# Fitting a minibinder to a TIGR00725 family protein

The surface our binder covers is assembled from distant parts of one chain: a helix near the C-terminus, the tail that follows it, the end of an earlier helix and the first few N-terminal residues. It belongs to our target, a TIGR00725 family protein from Pseudomonadota.

Target sequence: MQQLVVGIIGPRNATPEQIEAAEALGAAFGALGLTVICGGRSGVMEAACKGTHRAGGLPIGILPGTDPQEANAYVAVPLTTGLNEARNIIIVRAARVLVAVGNSPGTLTEVAYGLHFNKPVIGVADAAQLEGVQHTPDAAAAAEAALSRLLMSLPVIQAD

The starting minibinder has 94 residues: GGRYRMTLKFEDIKVIVRITRGDEEEVITMTFDEFIDLIEAGEILLTEKNFKEVAEYVQKRMKEDEEDSEELRKIFIRAQKVLLKYRMYNRIIQ

Predicted structure:
């Protein structure tokens, strides 16, 4: 079985619409057995983990500090780093596709890493308006776009 | 079972499936939705080439079908999910 990792990124201080979108995305990906990775804290991150968990998935939280209890209640796999915001590159490197829900300076660093590493970045619910981000009108469209990009990004296995 | 070779041709919502097994050849035309049903049920096994062909067709239809009916769009949305699950659980080394 091949593990396919999708990153859900977004602010700690999220609007209700951003929370709802993140939860729906987590649920969609969790129901499909995809691995959801995020920063493991509050706001969009917690909503994504909640949706993933409730759909039967095991969301991964890449935490800024050294105490796994910093993770939100829905993180199944808390991974401490002690790297603070520098941990954002770990999230991006692990993900095959990123879905940005909303924006913040921290979220923007992950979007920038995603674009720099030529990873698909899907935007929803006021994600940063940057060239290279594929913007979508709602969570359902964002999920569809992410799955499409994930499917088309899969290499012929023997080629690696 | 035995080894077989499968060639696919997509025409809108139909798939022409050509199966070659030794000296025998069979050509079957079915709806795309029926084709996806057989993949989901494990009745059709995809090579990496066939998988890529189906995935590319789904992506094409998802991108180009803004004018299609809601029913047609649902067919390709479902196909996307079935193919993803197929890939996750039936890696090429199968």
């Amino acid at each position: 079985m091949q593990q396919l990792v999708v990153g859900i990124i977004g602010p700690r201080n999220a609007t209700p619409e951003q929370i709802e979108a993140a939860e729906a995305l987590g649920a969609a990906f969790g129901a499909l057995g995809l691995t959801v990775i995020c920063g493991g804290r509050s706001g969009v991150m917690e909503a994504a983990c909640k949706g993933t968990h409730r759909a039967g998935g095991l969301p991964i939280g890449i935490l800024p500090g050294t105490d796994p209890q910093e993770a939100n209640a829905y993180v199944a796999v808390p991974l401490t780093t002690g790297l603070n915001e520098a941990r954002n590159i770990i999230i991006v490197r692990a993900a095959r596709v990123l879905v940005a829900v909303g924006n913040s300076p921290g979220t923007l660093t992950e979007v920038a890493y995603g674009l720099h590493f030529n990873k698909p970045v899907i935007g929803v619910a006021d994600a940063a308006q940057l060239e290279g981000v594929q913007h979508t009108p709602d969570a359902a469209a964002a999920a569809e776009a992410a799955l499409s990009r994930l499917l088309m990004s899969l290499p012929v296995i023997q080629a690696d | 079972g035995g080894r077989y070779r499968m060639t696919l041709k997509f025409e809108d919502i139909k798939v022409i499936v050509r199966i070659t097994r030794g000296d025998e050849e069979e050509v079957i035309t079915m709806t795309f939705d029926e084709f996806i049903d057989l993949i989901e049920a494990g009745e059709i096994l995809l090579t990496e080439k066939n998988f890529k062909e189906v995935a590319e067709y789904v992506q094409k239809r998802m991108k180009e079908d803004e004018e299609d009916s809601e029913e047609l769009r649902k067919i390709f949305i479902r196909a996307q999910k079935v193919l993803l699950k197929y890939r996750m659980y039936n890696r090429i080394i199968q």

Every structure and binding effect here is computed rather than measured. Each design is compared with the parent sequence, the best one so far, and its mutations carry forward only if it improves on that parent. Mutations are always in the binder.

## Design 1: E66K

E66K is evaluated for its effect on binding, and the prediction is neutral. It reverses a charge on helix 2, but the binder has no reliable placement on the target with either Glu or Lys.

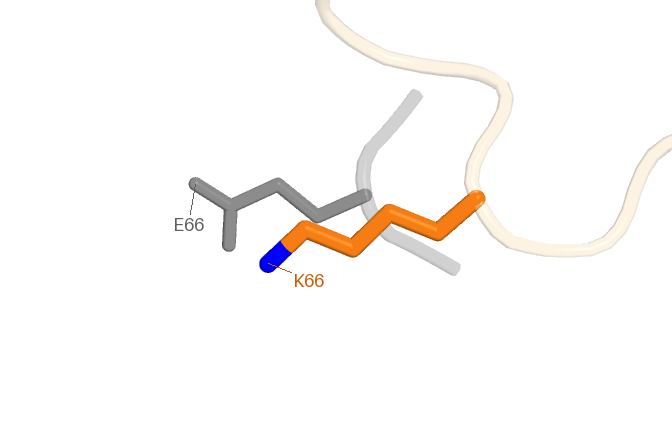
E66K, with the old side chain in gray and the new in orange; target residues, blue in other close-ups, are too distant to appear. Throughout, dashed lines are the polar contacts of just the one model drawn; the description keeps to bonds found in a majority of the models.

## Design 2: L84W

In simulations of the complex, the L84W variant is predicted to bind less favorably than the parent sequence. A large indole replaces a leucine on helix 3. Neither version docks convincingly, so contacts cannot explain the decline.

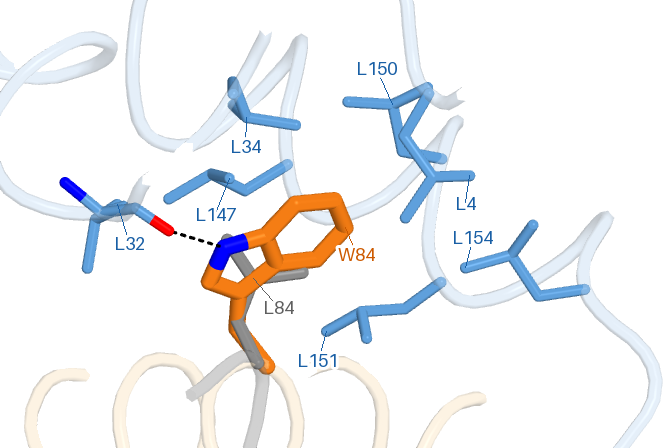
L84W with target Leu4, Leu32, Leu34, Leu147, Leu150, Leu151 and Leu154.

## Design 3: K81A, M88F, R91M and I92V

Taken together, K81A, M88F, R91M and I92V appear to disfavor predicted binding. They remove positive charges and reshape hydrophobic side chains on helix 3 and the following loop. Placement stays uncertain, and no single mutation can be blamed.

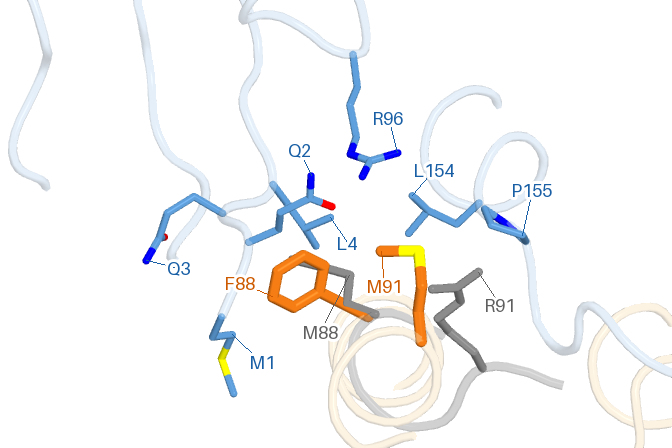
M88F and R91M, with the old binder laid onto the new pose, near target Met1, Gln2, Leu4 and Arg96.

## Design 4: Q59S and K81L

For Q59S with K81L, the computed call on binding is unfavorable. Helix 2 gets a shorter polar residue and helix 3 an extra leucine, but the added hydrophobic surface yields no well-defined complex.

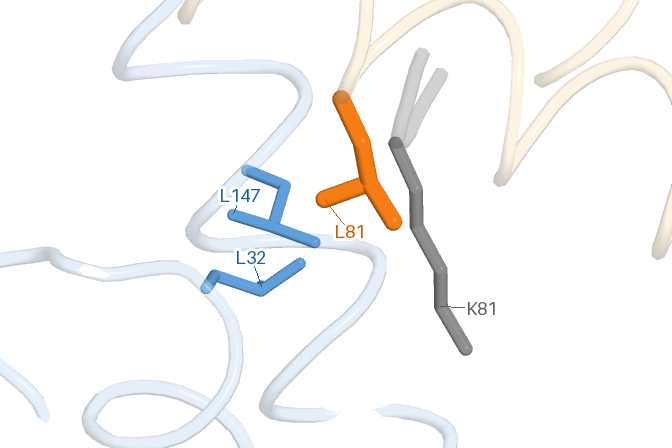
K81L beside target Leu32 and Leu147.

## Design 5: F51L, L84W, R87Q and R91W

The variant carrying F51L, L84W, R87Q and R91W is modelled to bind less favorably than the parent sequence. Helix 2 loses a ring, while helix 3 and the loop gain tryptophans and shed positive charge. Docking remains too uncertain to interpret.

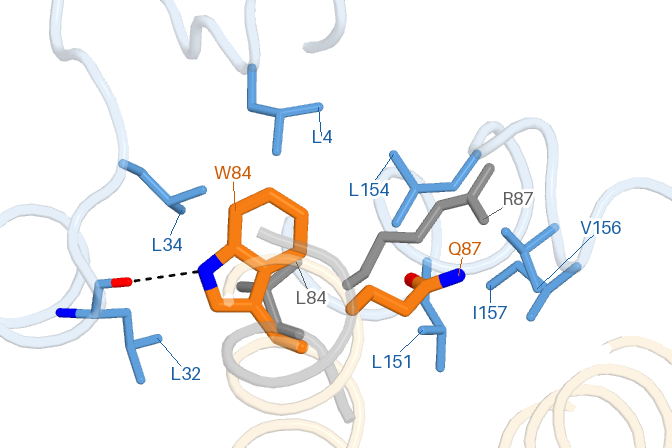
L84W and R87Q among target residues including Leu4, Leu151, Leu154 and Ile157.

## Design 6: L84I

Taken on its own, L84I appears to favor binding in the model, and this becomes the parent sequence. The binder now has a credible position, with Ile84 on helix 3 nestled against target Leu34, Leu147, Leu150 and Leu151.

Leucine and isoleucine have the same atoms, but isoleucine branches closer to the backbone. That shape probably fits this leucine cluster better.

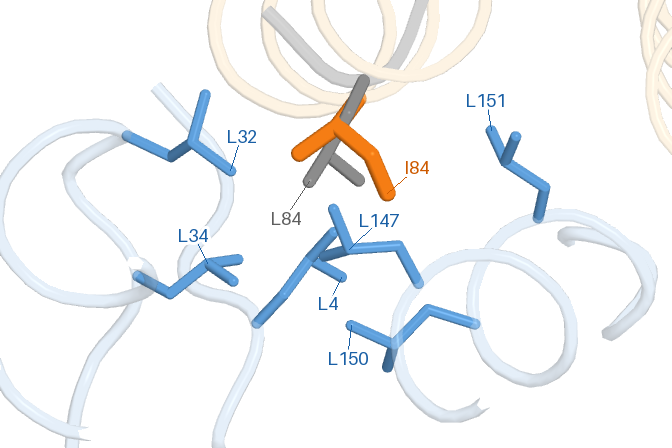
L84I with target Leu4, Leu32, Leu34, Leu147, Leu150 and Leu151.

## Design 7: K81Q

The predicted effect of K81Q on binding is neutral. On helix 3, glutamine rests against target Leu32 just as lysine does, suggesting that this contact needs no charge. Binder Arg87 also loses its potentially repulsive proximity to target Arg96, without evident benefit.

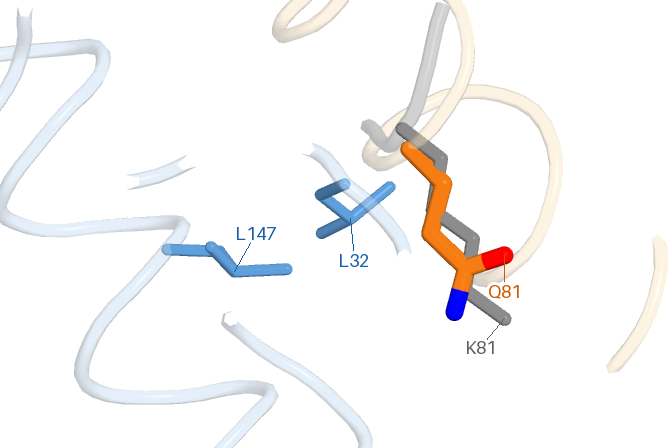
K81Q next to target Leu32 and Leu147.

## Design 8: E48G

In simulations, the E48G variant is predicted to bind about as favorably as the parent sequence. Glu48 on helix 2 lies against target Pro155, whereas glycine only grazes Val156 and Ile157. Binder Ile84 loses target Leu34, and binder Arg87 is no longer near target Arg96. These changes may cancel, or simply matter little.

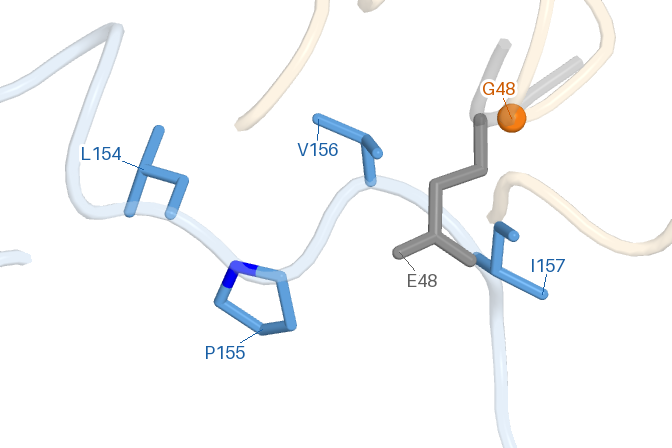
E48G alongside target Leu154, Pro155, Val156 and Ile157.

## Design 9: A55F

By itself, A55F is predicted to disfavor binding. Ala55 on helix 2 just reaches target Leu151 and Met152, and with phenylalanine the binder's placement becomes unreliable. A rigid ring may be hard to accommodate so near the target helix.

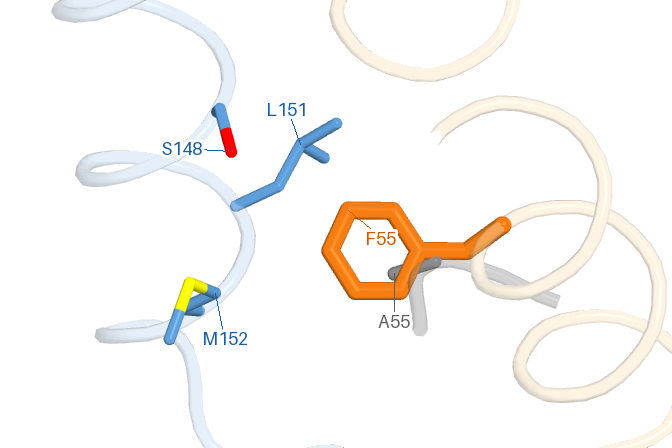
A55F facing target Ser148, Leu151 and Met152.

## Design 10: Q59V and Q80N

Q59V and Q80N are evaluated as a pair, and the binding prediction is favorable, so both are kept. On helix 2, Val59 retains contact with target Met152 but gives up glutamine's hydrogen bond to Ser148. On helix 3, Asn80 stays against target Leu147 and Leu151 but loses a hydrogen bond to the Glu144 backbone.

Binder Lys81 gains target Leu147, while binder Met62 and Ile84 lose Glu144 and Leu34, respectively. Binder Arg87 also parts from target Arg96. Shorter side chains may let the helices settle together better, though neither mutation can be credited alone.

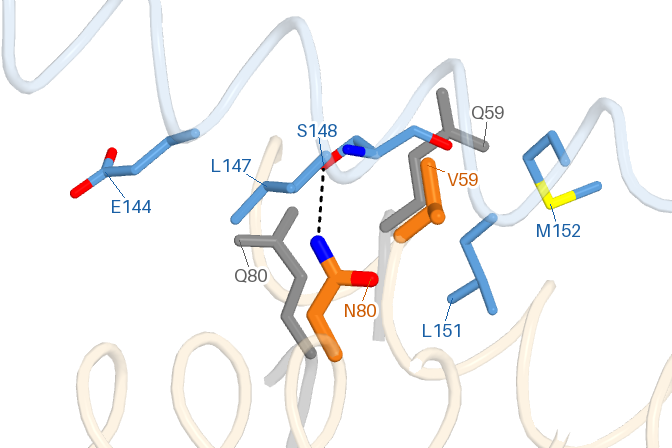
Q80N and Q59V with target Glu144, Leu147, Ser148, Leu151 and Met152.

## Design 11: I77F

The I77F variant is modelled to bind about as well as the parent sequence. The ring on helix 3 keeps isoleucine's contact with target Glu144 and extends to Leu147. The extra contact brings no clear gain, so Ile77 stays.

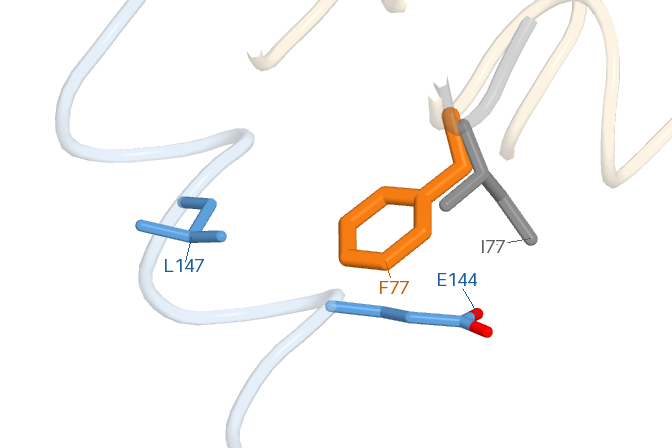
I77F near target Glu144 and Leu147.

## Design 12: I84V

On its own, I84V appears to strongly disfavor predicted binding. Isoleucine reaches target Leu147, Leu150 and Leu151, while valine holds only Leu151, and binder Lys81 loses Leu147 too. Valine shares the early branch but is one carbon smaller, which probably leaves the cluster underfilled.

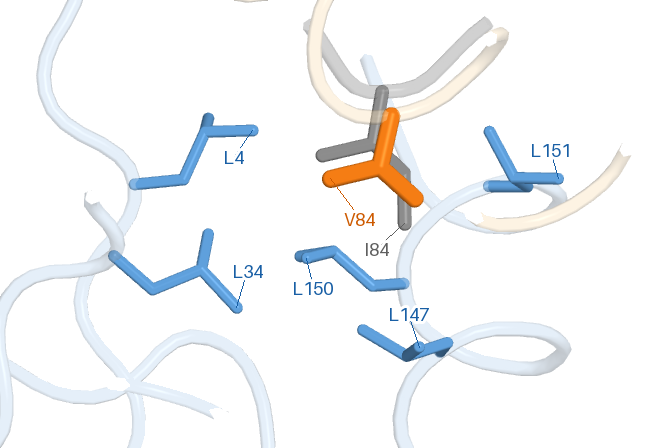
I84V with target Leu4, Leu34, Leu147, Leu150 and Leu151.

## Design 13: I84F

For I84F, the computed verdict on binding is strongly unfavorable. Isoleucine's fit against target Leu147, Leu150 and Leu151 gives way to a complex with no dependable arrangement. Considered alongside Leu, Trp and Val, this suggests that the site selects for both size and shape.

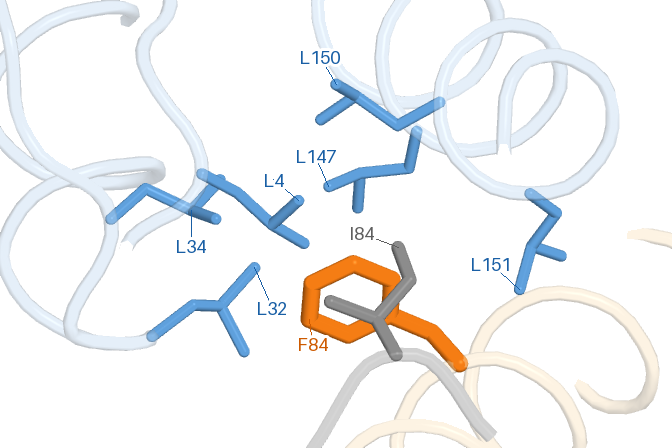
I84F amid target Leu4, Leu32, Leu34, Leu147, Leu150 and Leu151.

## Design 14: K52N, R91F, I92P and Q94N

The variant with K52N, R91F, I92P and Q94N is predicted to bind more favorably than the parent sequence and replaces it. Asn52 on helix 2 sits against target Val156, which lysine only brushes. In the loop, Phe91 and Pro92 lightly touch target Gln2, where their predecessors have no lasting contact. Position 94 shifts its glancing contact from target Ile157 to Arg96.

Binder Val58 and Val59 gain target Leu151, and binder Met62 gains Ser148. Meanwhile, binder Phe51 loses Leu151 and Leu154, and binder Asn80 stops packing against Leu147. The benefit may come from this broader repacking, and cannot be assigned to one mutation.

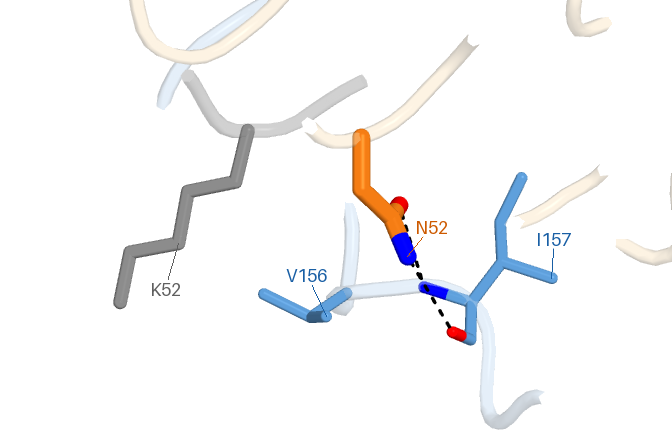
K52N beside target Val156 and Ile157.

## Design 15: V59W, I77Y, K85F and I93T

As a group, V59W, I77Y, K85F and I93T are predicted to disfavor binding heavily. In the parent sequence, Val59 meets target Leu151 and Met152, Ile77 meets Glu144, and Lys85 skims Leu32. Binder Ile93 lies against target Gln2 and Leu4, with a backbone hydrogen bond to Gln2.

The variant cannot be placed reliably. The aromatic rings may crowd the helices, or threonine may weaken the loop's hydrophobic contact.

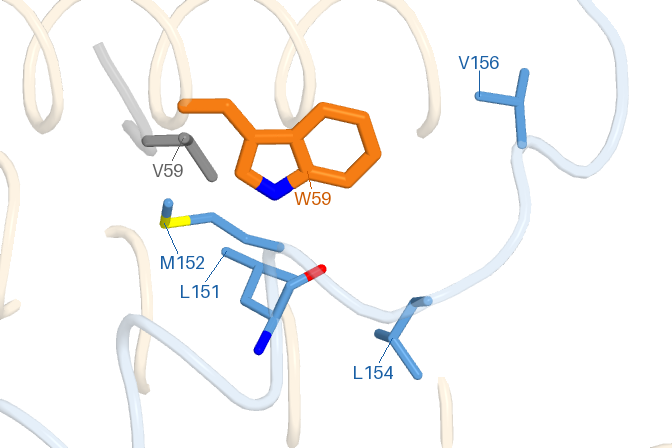
V59W with target Leu151, Met152, Leu154 and Val156.

## Design 16: N52L, A55K, R87W and F91S

N52L, A55K, R87W and F91S are assessed together, and the predicted effect on binding is neutral. Lys55 keeps alanine's contact with target Leu151, adds Met152 and hydrogen-bonds to the Met152 and Leu154 backbones. Where Arg87 meets target Leu154, tryptophan also covers Gln2, Leu4, Pro155 and Ile157 and hydrogen-bonds to the Pro155 backbone. Ser91 sits more firmly on target Gln2.

However, Leu52 loosens contact with target Val156, binder Met62 loses Ser148, and binder Ile93 loses Leu4 and its hydrogen bond to Gln2. Gains and losses plausibly offset each other.

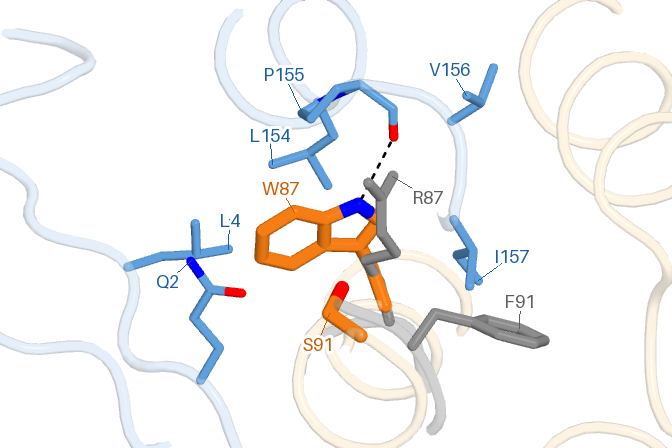
R87W and F91S with target Gln2, Leu4 and Leu154 through Ile157.

## Design 17: N80V

In the simulated complex, the N80V variant is predicted to bind more favorably than the parent sequence, and it carries forward. Asparagine touches target Leu151 and hydrogen-bonds to the Leu147 backbone, whereas valine presses against both leucines. Binder Val58 loses target Leu151, and binder Met62 loses Ser148.

Burying an amide costs it its interactions with water, so a compact nonpolar side chain probably suits this spot better, even without the hydrogen bond.

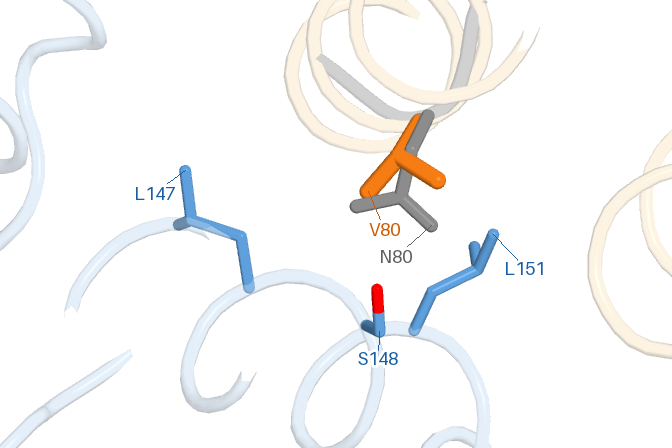
N80V facing target Leu147, Ser148 and Leu151.

## Design 18: K63D

Taken alone, K63D appears to disfavor binding in the model. Lys63 on helix 2 leans on target Met152, while aspartate makes no persistent contact. Lysine's long hydrocarbon stem likely supplies packing that the short acid cannot.

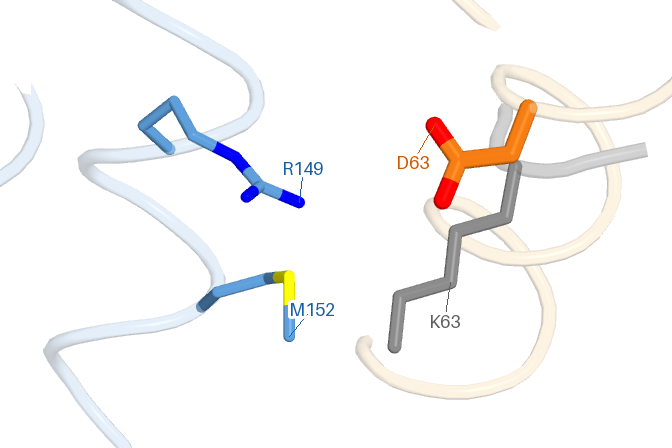
K63D near target Arg149 and Met152.

## The resulting binder

Design 17 is the best overall, with a confidently modelled interface and predicted binding far better than the start. It carries K52N, Q59V, Q80V (by way of Asn), L84I, R91F, I92P and Q94N.

Final sequence: GGRYRMTLKFEDIKVIVRITRGDEEEVITMTFDEFIDLIEAGEILLTEKNFNEVAEYVVKRMKEDEEDSEELRKIFIRAVKVLIKYRMYNFPIN

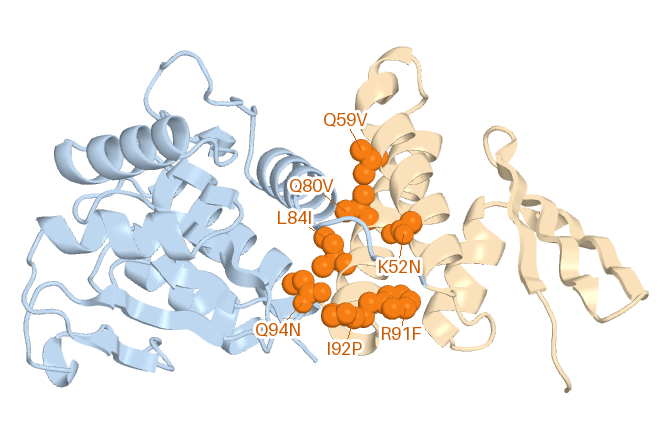
The whole final complex, with the target pale blue, the binder pale orange and side chains that differ from the start as orange spheres.

## What this target wants

The predictions favor closely fitted aliphatic side chains against target Leu147, Leu150, Leu151 and Met152. Binder position 84 is central, and isoleucine is the best residue tried there. Valine is preferred to asparagine at 80, while binder Val59, Leu83, Lys63 and Lys81 extend the packing.

Around that core, binder Glu48, Phe51, Asn52, Arg87 and Phe91 gather at target Ile157, with Asn52 and Arg87 hydrogen-bonding to the tail's backbone. Hydrophobic Met88 and Ile93 cover target Leu4 and make backbone hydrogen bonds to Gln2. Positions 48, 77 and 81 each tolerate a substitution.

The predictions argue against shrinking position 84, placing aromatic rings at 55 or 84, or putting aspartate at 63. Several bulky additions at once also look risky. On this surface, they favor a good hydrophobic fit over simply adding contacts or hydrogen bonds.